The target was a Myb-like domain-containing protein from Bacillaceae.

Target sequence: MNAPKTKWSLEDENTLIELVEKYESKGKSKQEAFEMVANIINRTKTACASRYRKLSKDQFKEINKPKEVTKLNNPINPPSMNIEMAIQFLMNFEQKHKASEENRQLKERVVKLKIENENLNKKIVNLKTLIQKKQNVLINLTE

Starting minibinder: SDSDEVDSFLEELISLLKENKGTLTEETISFIIRTVPAMAKSAGMSDEEAEDIREALIDAVENN

In silico complex, binder last:
Amino acid sequence: MNAPKTKWSLEDENTLIELVEKYESKGKSKQEAFEMVANIINRTKTACASRYRKLSKDQFKEINKPKEVTKLNNPINPPSMNIEMAIQFLMNFEQKHKASEENRQLKERVVKLKIENENLNKKIVNLKTLIQKKQNVLINLTE
Amino acid sequence: SDSDEVDSFLEELISLLKENKGTLTEETISFIIRTVPAMAKSAGMSDEEAEDIREALIDAVENN
């Protein structure tokens, strides 16, 4: 729902890739590279990690985006949530996740019961057929 | 779209953790570190991405 994301320029993406490669060639972690890139291009370490992950996954299949206009480094934008709201959101997620797992298990049980029901119906049909055959034999004997 | 929402939430959460790290109980911090990677995986992120998220959260709590 909220999509406050800004577009990455090709220049910033190249800087990200170059610094990650440079840091890894020196035996340093990607996290150190992301921290450095974040400072250079004025984005968060998390945004850098997310973008690098997408670039590696897609290889070249990046959406053709319009040029990213310069974004204000604006510290006056307040966060959209406080810590209590974030914790409540995570609690709601955990509850929904448990409910979803229970739903999946219930669906599996429904399928299993449907199969058992079909098998029982087949047995009932077979027994009814057998009963009819025995009744026919009895009728013929009493003739 | 779901991974973009997770990335946005994570960015805000890391900022909040840094601002509030002295006021959060260890239980609350542990809940956050456990639950956010699970949310990311539910949104379709890989195990590697979820581990990156966990590491970023631990870093935010341990470092200023």

All structures and binding effects described here were computed, and none was measured.

The first candidate, A38V, was predicted to boost binding. Alanine at this position in the binder's second helix had only grazed target F93, whereas valine rested against both F93 and H97. The branched side chain probably filled space beside those rings, although the pose shifted and binder M39 lost touch with target L90. This became the running best.

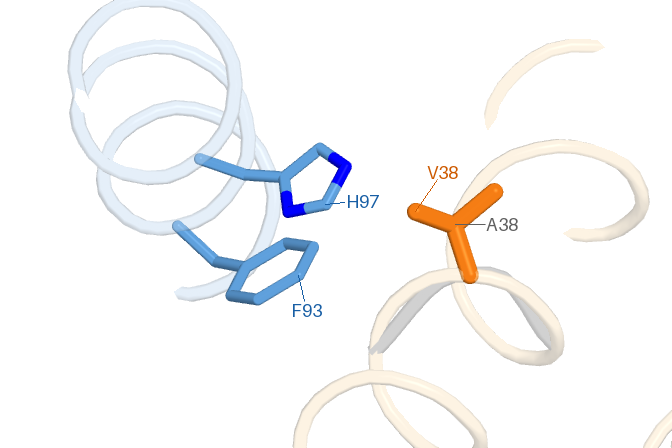
A38V beside target F93 and H97, with the old side chain in gray, the new one in orange and target residues in blue. Dashes in these pictures mark polar contacts in a single prediction; the text follows the consensus of the predictions, so the two can differ.

F31W scored about level with the running best and was not kept. In helix 2, phenylalanine already lay against target L90, M91 and E94. Tryptophan retained these, reached I87 and hydrogen-bonded to E94, but the binder moved and its T28 came away from target I87, so gains and losses may have cancelled.

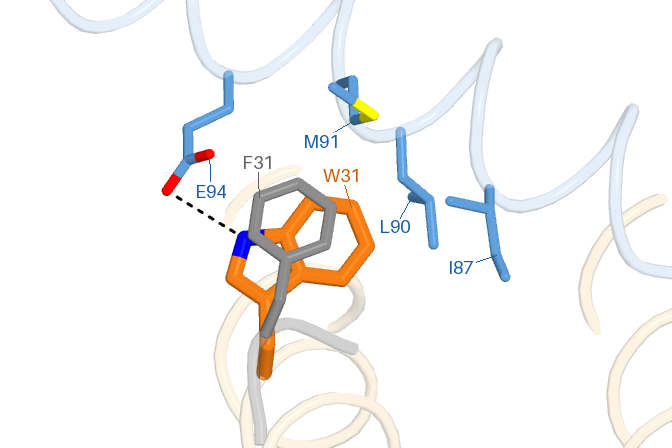
F31W among target I87, L90, M91 and E94.

E12W underperformed in silico. The helix 1 glutamate had hydrogen-bonded to target S80, including its backbone, and leaned on M81. With tryptophan the binder could not be placed reliably. A bulky indole cannot accept hydrogen bonds as a carboxylate does, which may explain the decline.

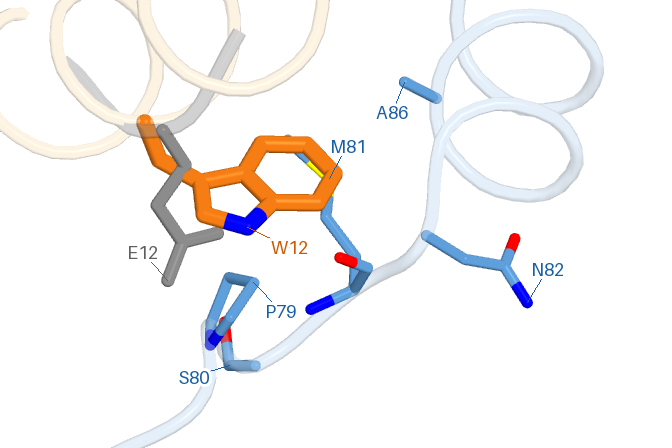
E12W overlaid on the earlier pose, near target P79, S80, M81, N82 and A86.

The triple substitution F9V/I32E/E49Q gave a far poorer predicted binder, with no dependable pose. Binder F9 had nestled among target M81, A86, F89 and L90, binder I32 had met target L90, and binder E49 had just brushed target S50. Shrinking the aromatic residue and bringing a charge to the same hydrophobic surface were both plausible causes, but their effects could not be separated.

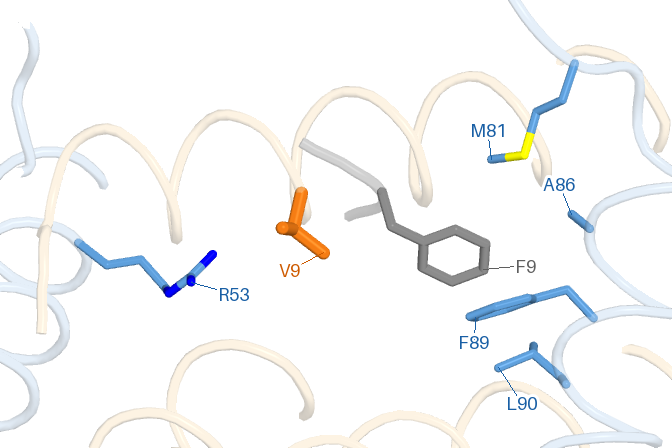
F9V overlaid on the earlier pose, with target R53, M81, A86, F89 and L90.

On its own, I32D was expected to reduce affinity sharply. Isoleucine in helix 2 had made a nonpolar contact with target L90, and the aspartate variant found no convincing placement. Burying a carboxylate against leucine is costly, and aspartate also favors helices less, so both interface and fold may have suffered.

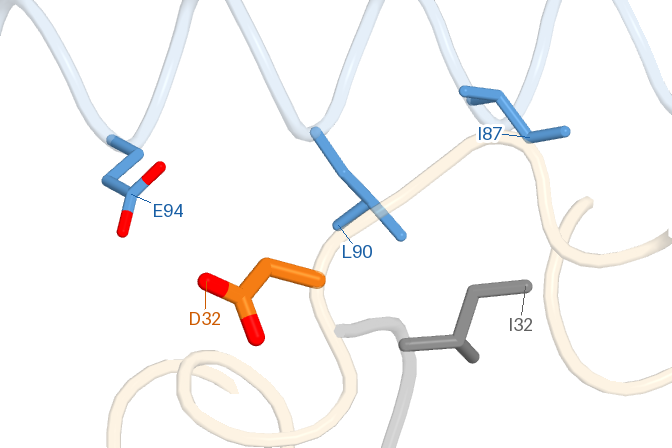
I32D superimposed on the earlier pose, near target I87, L90 and E94.

L13E scored far below the running best. This helix 1 leucine had made only glancing contact with target M81, I83 and A86, yet glutamate left the binding mode uncertain. The position probably lay where the binder's core met the hydrophobic interface, an awkward place for a charge however light the direct contact.

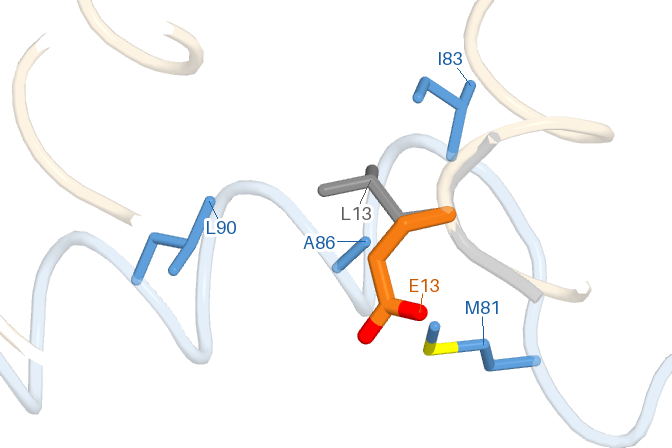
L13E superimposed on the earlier pose, facing target M81, I83, A86 and L90.

M39T was predicted to diminish binding greatly. Methionine had extended from helix 2 to the target's F89 and F93, and no trustworthy pose emerged with threonine. A short, partly polar side chain presumably could not cover those rings as the long, flexible one had. The running best still carried A38V alone.

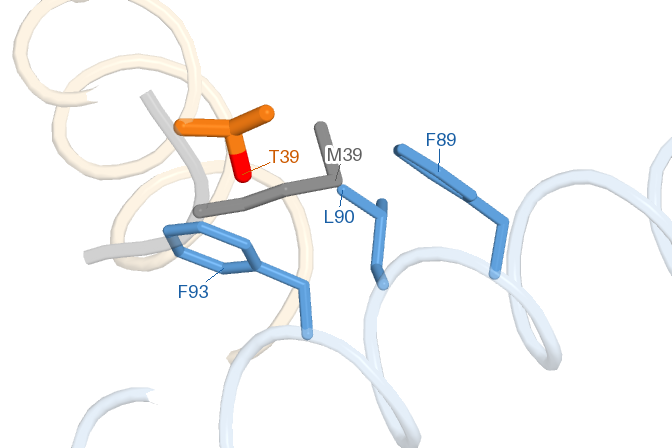
M39T with target F89, L90 and F93.

S15P/K18I/E49Q outperformed the running best in silico. Positions 15 and 18 in helix 1 had no persistent contact with the target before or after, and position 49 in helix 3 gave up its faint touch on target S50. The pose shifted, and binder M39 regained target L90. The substituted residues' own contacts did not explain the gain, and proline usually strains a helix, so none could be singled out. All three were carried forward alongside A38V.

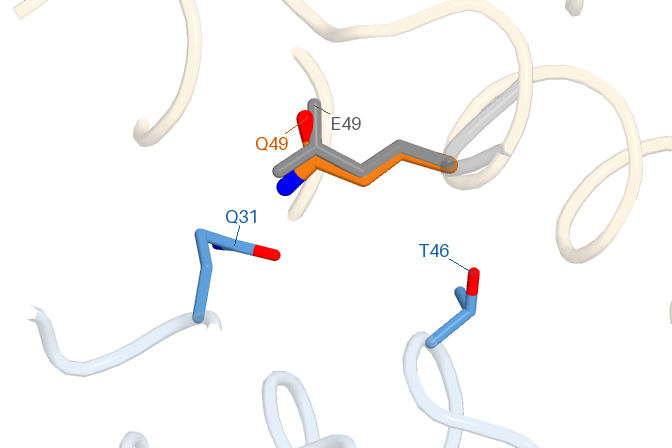
E49Q near target Q31 and T46, with the old binder laid onto the new pose.

L10I/L24F/E48Q made a poorer predicted binder. Position 10 in helix 1 lost its marginal contact with target T46, while phenylalanine in the binder's loop kept target I83 and added I87. In helix 3, the previously unengaged position 48 now met target P4 and K5 and hydrogen-bonded to the K5 backbone, and binder D52 bonded to the backbone of target T44. These mostly added contacts left the decline unexplained.

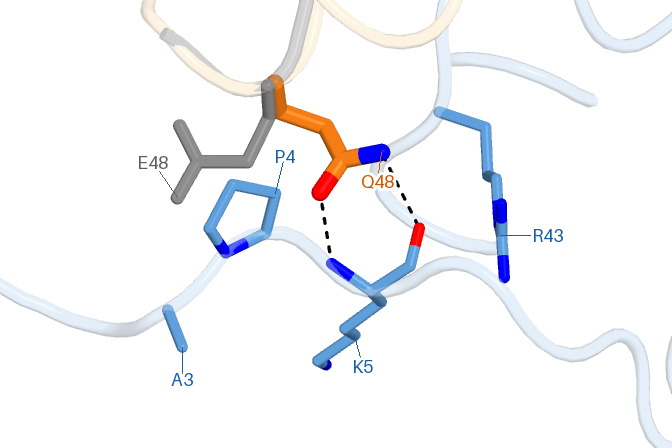
E48Q near target A3, P4, K5 and R43, with the old binder laid onto the new pose.

D52T left predicted binding essentially unchanged and was not adopted. The helix 3 aspartate had only skimmed target T44, and threonine found no lasting partner. Although the pose moved, there was apparently little to lose here at this stage.

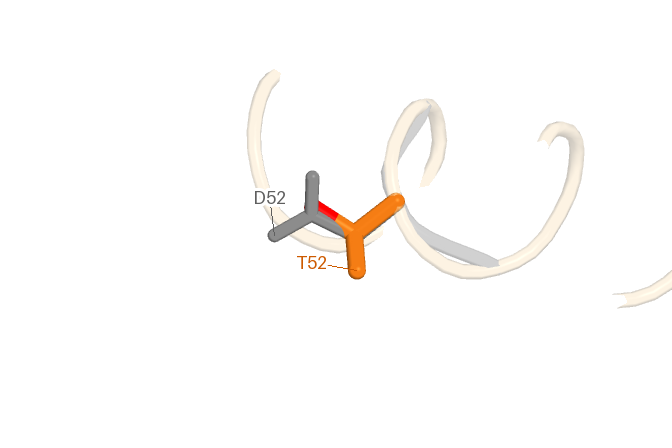
D52T with the old binder overlaid on the new pose and no target residue near enough to draw.

F9R was expected to reduce affinity. Where phenylalanine had fitted against target M81, A86, F89 and L90, arginine scarcely reached M81. Binder E12 also lost its packing against target M81, and binder R34 its salt bridge to target E94. New hydrogen bonds from binder D7 to target K45 and T46 did not appear to compensate for vacating the hydrophobic patch.

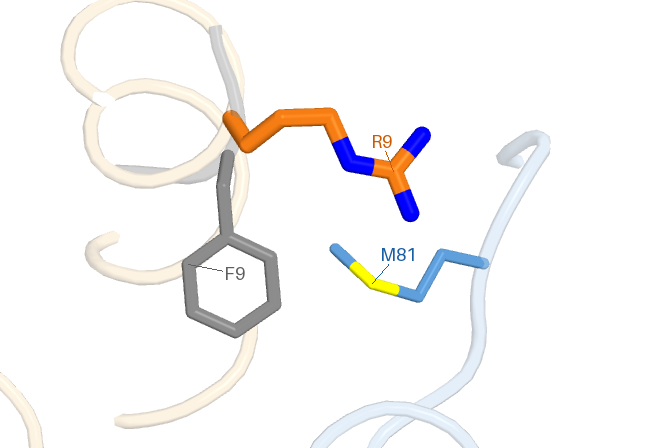
F9R beside target M81, with the old binder overlaid on the new pose.

With I53V, the candidate scored much the same as the running best, which stayed in place. Neither side chain at this helix 3 position engaged the target consistently, and the binder seemed to tolerate the small loss of bulk.

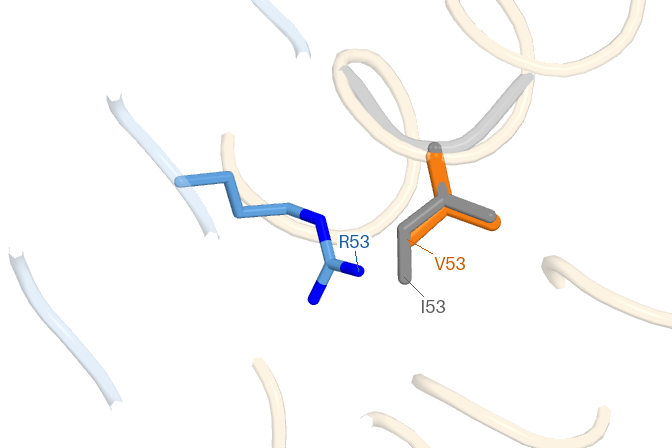
Binder I53V and target R53, with the old binder fitted onto the new pose.

F9W/L13I/I32V underperformed in silico. Tryptophan kept the contacts with target M81, A86, F89 and L90, isoleucine skirted M81, I83 and A86 as leucine had, and valine still met L90. The pose shifted, but the unchanged partners offered no clear explanation. Side-chain shape may have mattered on this face as well as hydrophobicity.

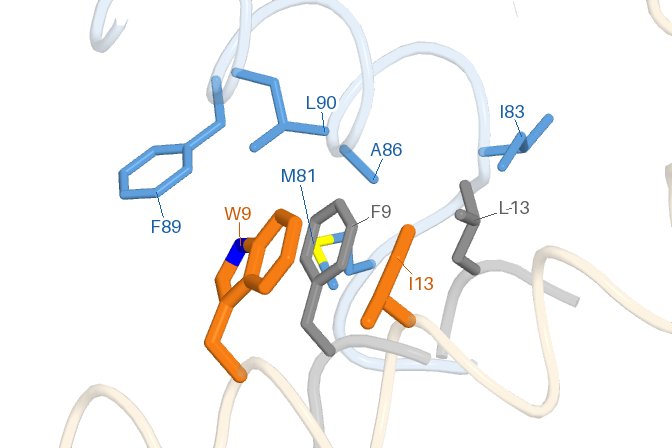
F9W and L13I against target M81, I83, A86, F89 and L90.

E48H had no appreciable effect on predicted affinity and was set aside. Neither glutamate nor histidine held a stable contact from this helix 3 position. Binder D52 gained hydrogen bonds to target T44, including its backbone, without evident benefit, perhaps because exposed polar groups are served about as well by water.

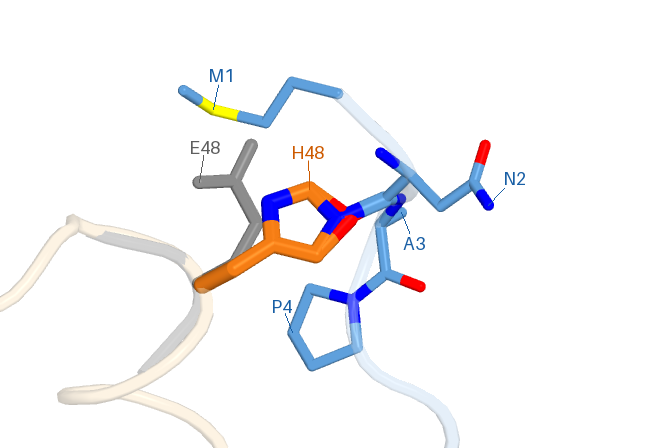
E48H near target M1, N2, A3 and P4, with the old binder fitted onto the new pose.

E11Y was expected to enhance affinity greatly. Glutamate in helix 1 had had no regular partner, but tyrosine settled against target Q31, F34, K45 and A49, and its backbone hydrogen-bonded to T46. Binder D7 also gained packing against target T44 and hydrogen bonds to K45 and T46. The ring probably anchored helix 1 on a second patch, formed partly by the target's phenylalanine and the aliphatic stem of its lysine. That seemed to outweigh losing binder E12's contact with target M81 and binder R34's salt bridge to target E94. E11Y joined the running best.

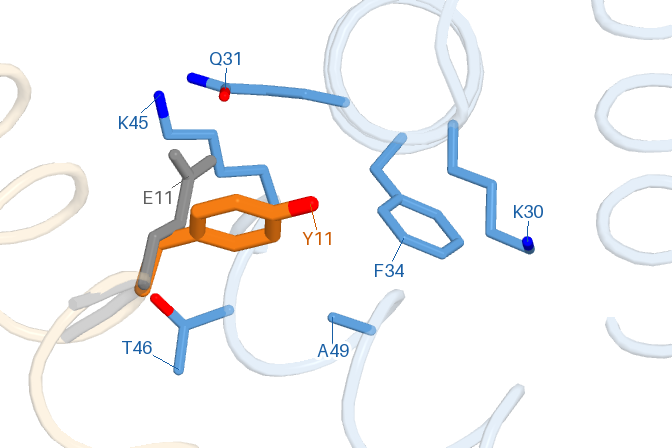
E11Y among target K30, Q31, F34, K45, T46 and A49, with the old binder laid onto the new pose.

D7R/L17M/D59E scored far below the new running best. Binder D7 had lain against target T44 and K45 and hydrogen-bonded to K45 and T46, and arginine kept none of this. Position 17 still grazed target I83, while position 59 lost its light contact with target S50 and K54. As the pose shifted, binder S8, L10 and Y11 parted from target K45, T46 and F34, respectively. Replacing a small hydrogen-bond acceptor with a long cation was the likeliest cause, though it was not tested alone.

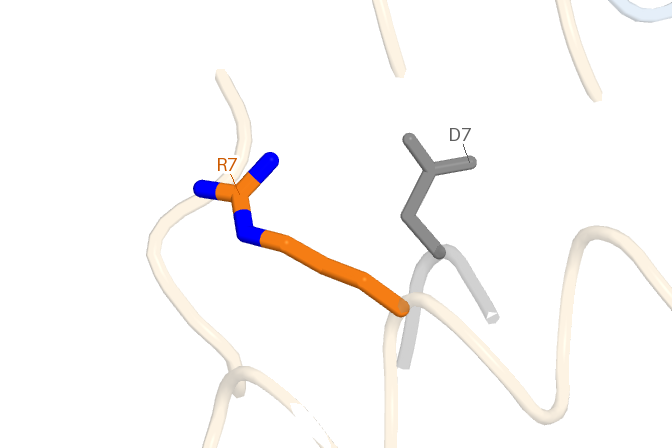
D7R with the old binder overlaid on the new pose and no target residue within drawing range.

D7Y/V38W/N63R was a much poorer predicted binder. Tyrosine lost the aspartate's hold on target T44, K45 and T46, and arginine near the binder's end lost the backbone hydrogen bond to target K57. Tryptophan kept target F93 and H97, added E94 and K98, and hydrogen-bonded to H97. In the altered pose binder R34 recovered its salt bridge to target E94, but binder S8 released target K45, and binder Y11 released target Q31 and K45. The gains along helix 2 apparently could not offset the loosening of helix 1.

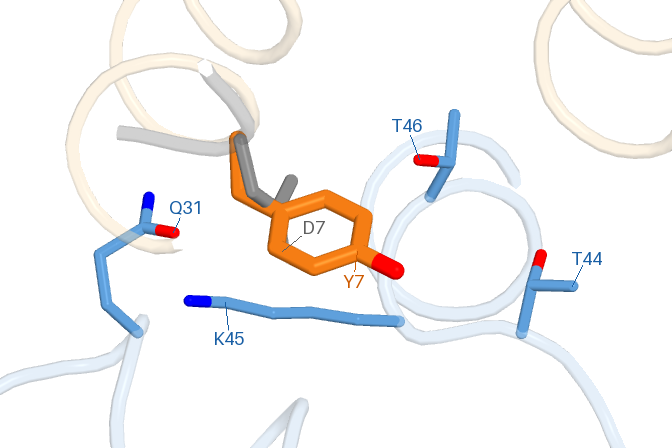
D7Y with target Q31, T44, K45 and T46.

L13M was predicted to diminish binding severely. Leucine had lightly touched target M81, I83, A86 and L90, whereas methionine pressed on A86. Binder R34 gained a salt bridge to target E94, and binder D52 and I53 reached target T44. However, binder D7 lost its packing against target T44 and K45 and its bond to the K45 backbone. A differently shaped side chain here may have disturbed the seating of helix 1, even without a charge.

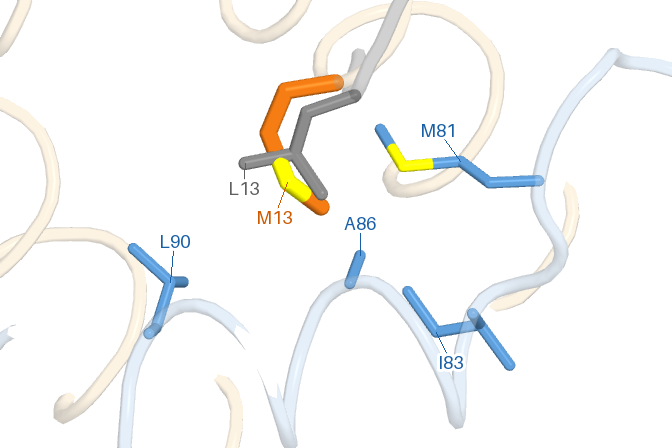
L13M facing target M81, I83, A86 and L90.

The best design overall was therefore E11Y/S15P/K18I/A38V/E49Q, which scored far above the starting minibinder and had a confidently predicted interface.

Final sequence: SDSDEVDSFLYELIPLLIENKGTLTEETISFIIRTVPVMAKSAGMSDEQAEDIREALIDAVENN

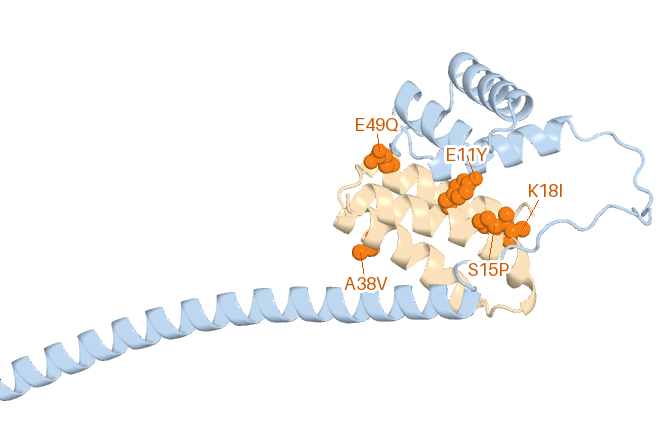
The final complex, with the target in pale blue, the binder in pale orange and side chains that differ from the start as orange spheres.

Taken together, the predictions favored a binder that covered two surfaces of this target. The first was the largely hydrophobic stretch from target M81 to H97. It was best served by phenylalanine at binder position 9, leucine at 13, isoleucine at 32, valine at 38 and a long nonpolar side chain such as methionine at 39, supported by binder L16, L24, F31, T35 and V36. The second lay around target Q31, F34 and T44 to A49, where the models preferred an aromatic ring at binder position 11 and a compact hydrogen-bonding aspartate at 7. Around these, the final model placed binder I18 against target R53, and helix 3 added mostly polar contacts, including binder D52 with target R43 and binder E55 with target T6.

The predictions disfavored charge at binder positions 9, 13 and 32, a short polar residue at 39, tryptophan at 12 and even methionine at 13. Large replacements for binder D7 also looked harmful, although they appeared only alongside other substitutions. Single substitutions in helix 3 made little difference, and extra contacts did not reliably help. The largest predicted gain came from giving an idle helix 1 position a tyrosine that reached the second surface while the main hydrophobic contacts stayed in place.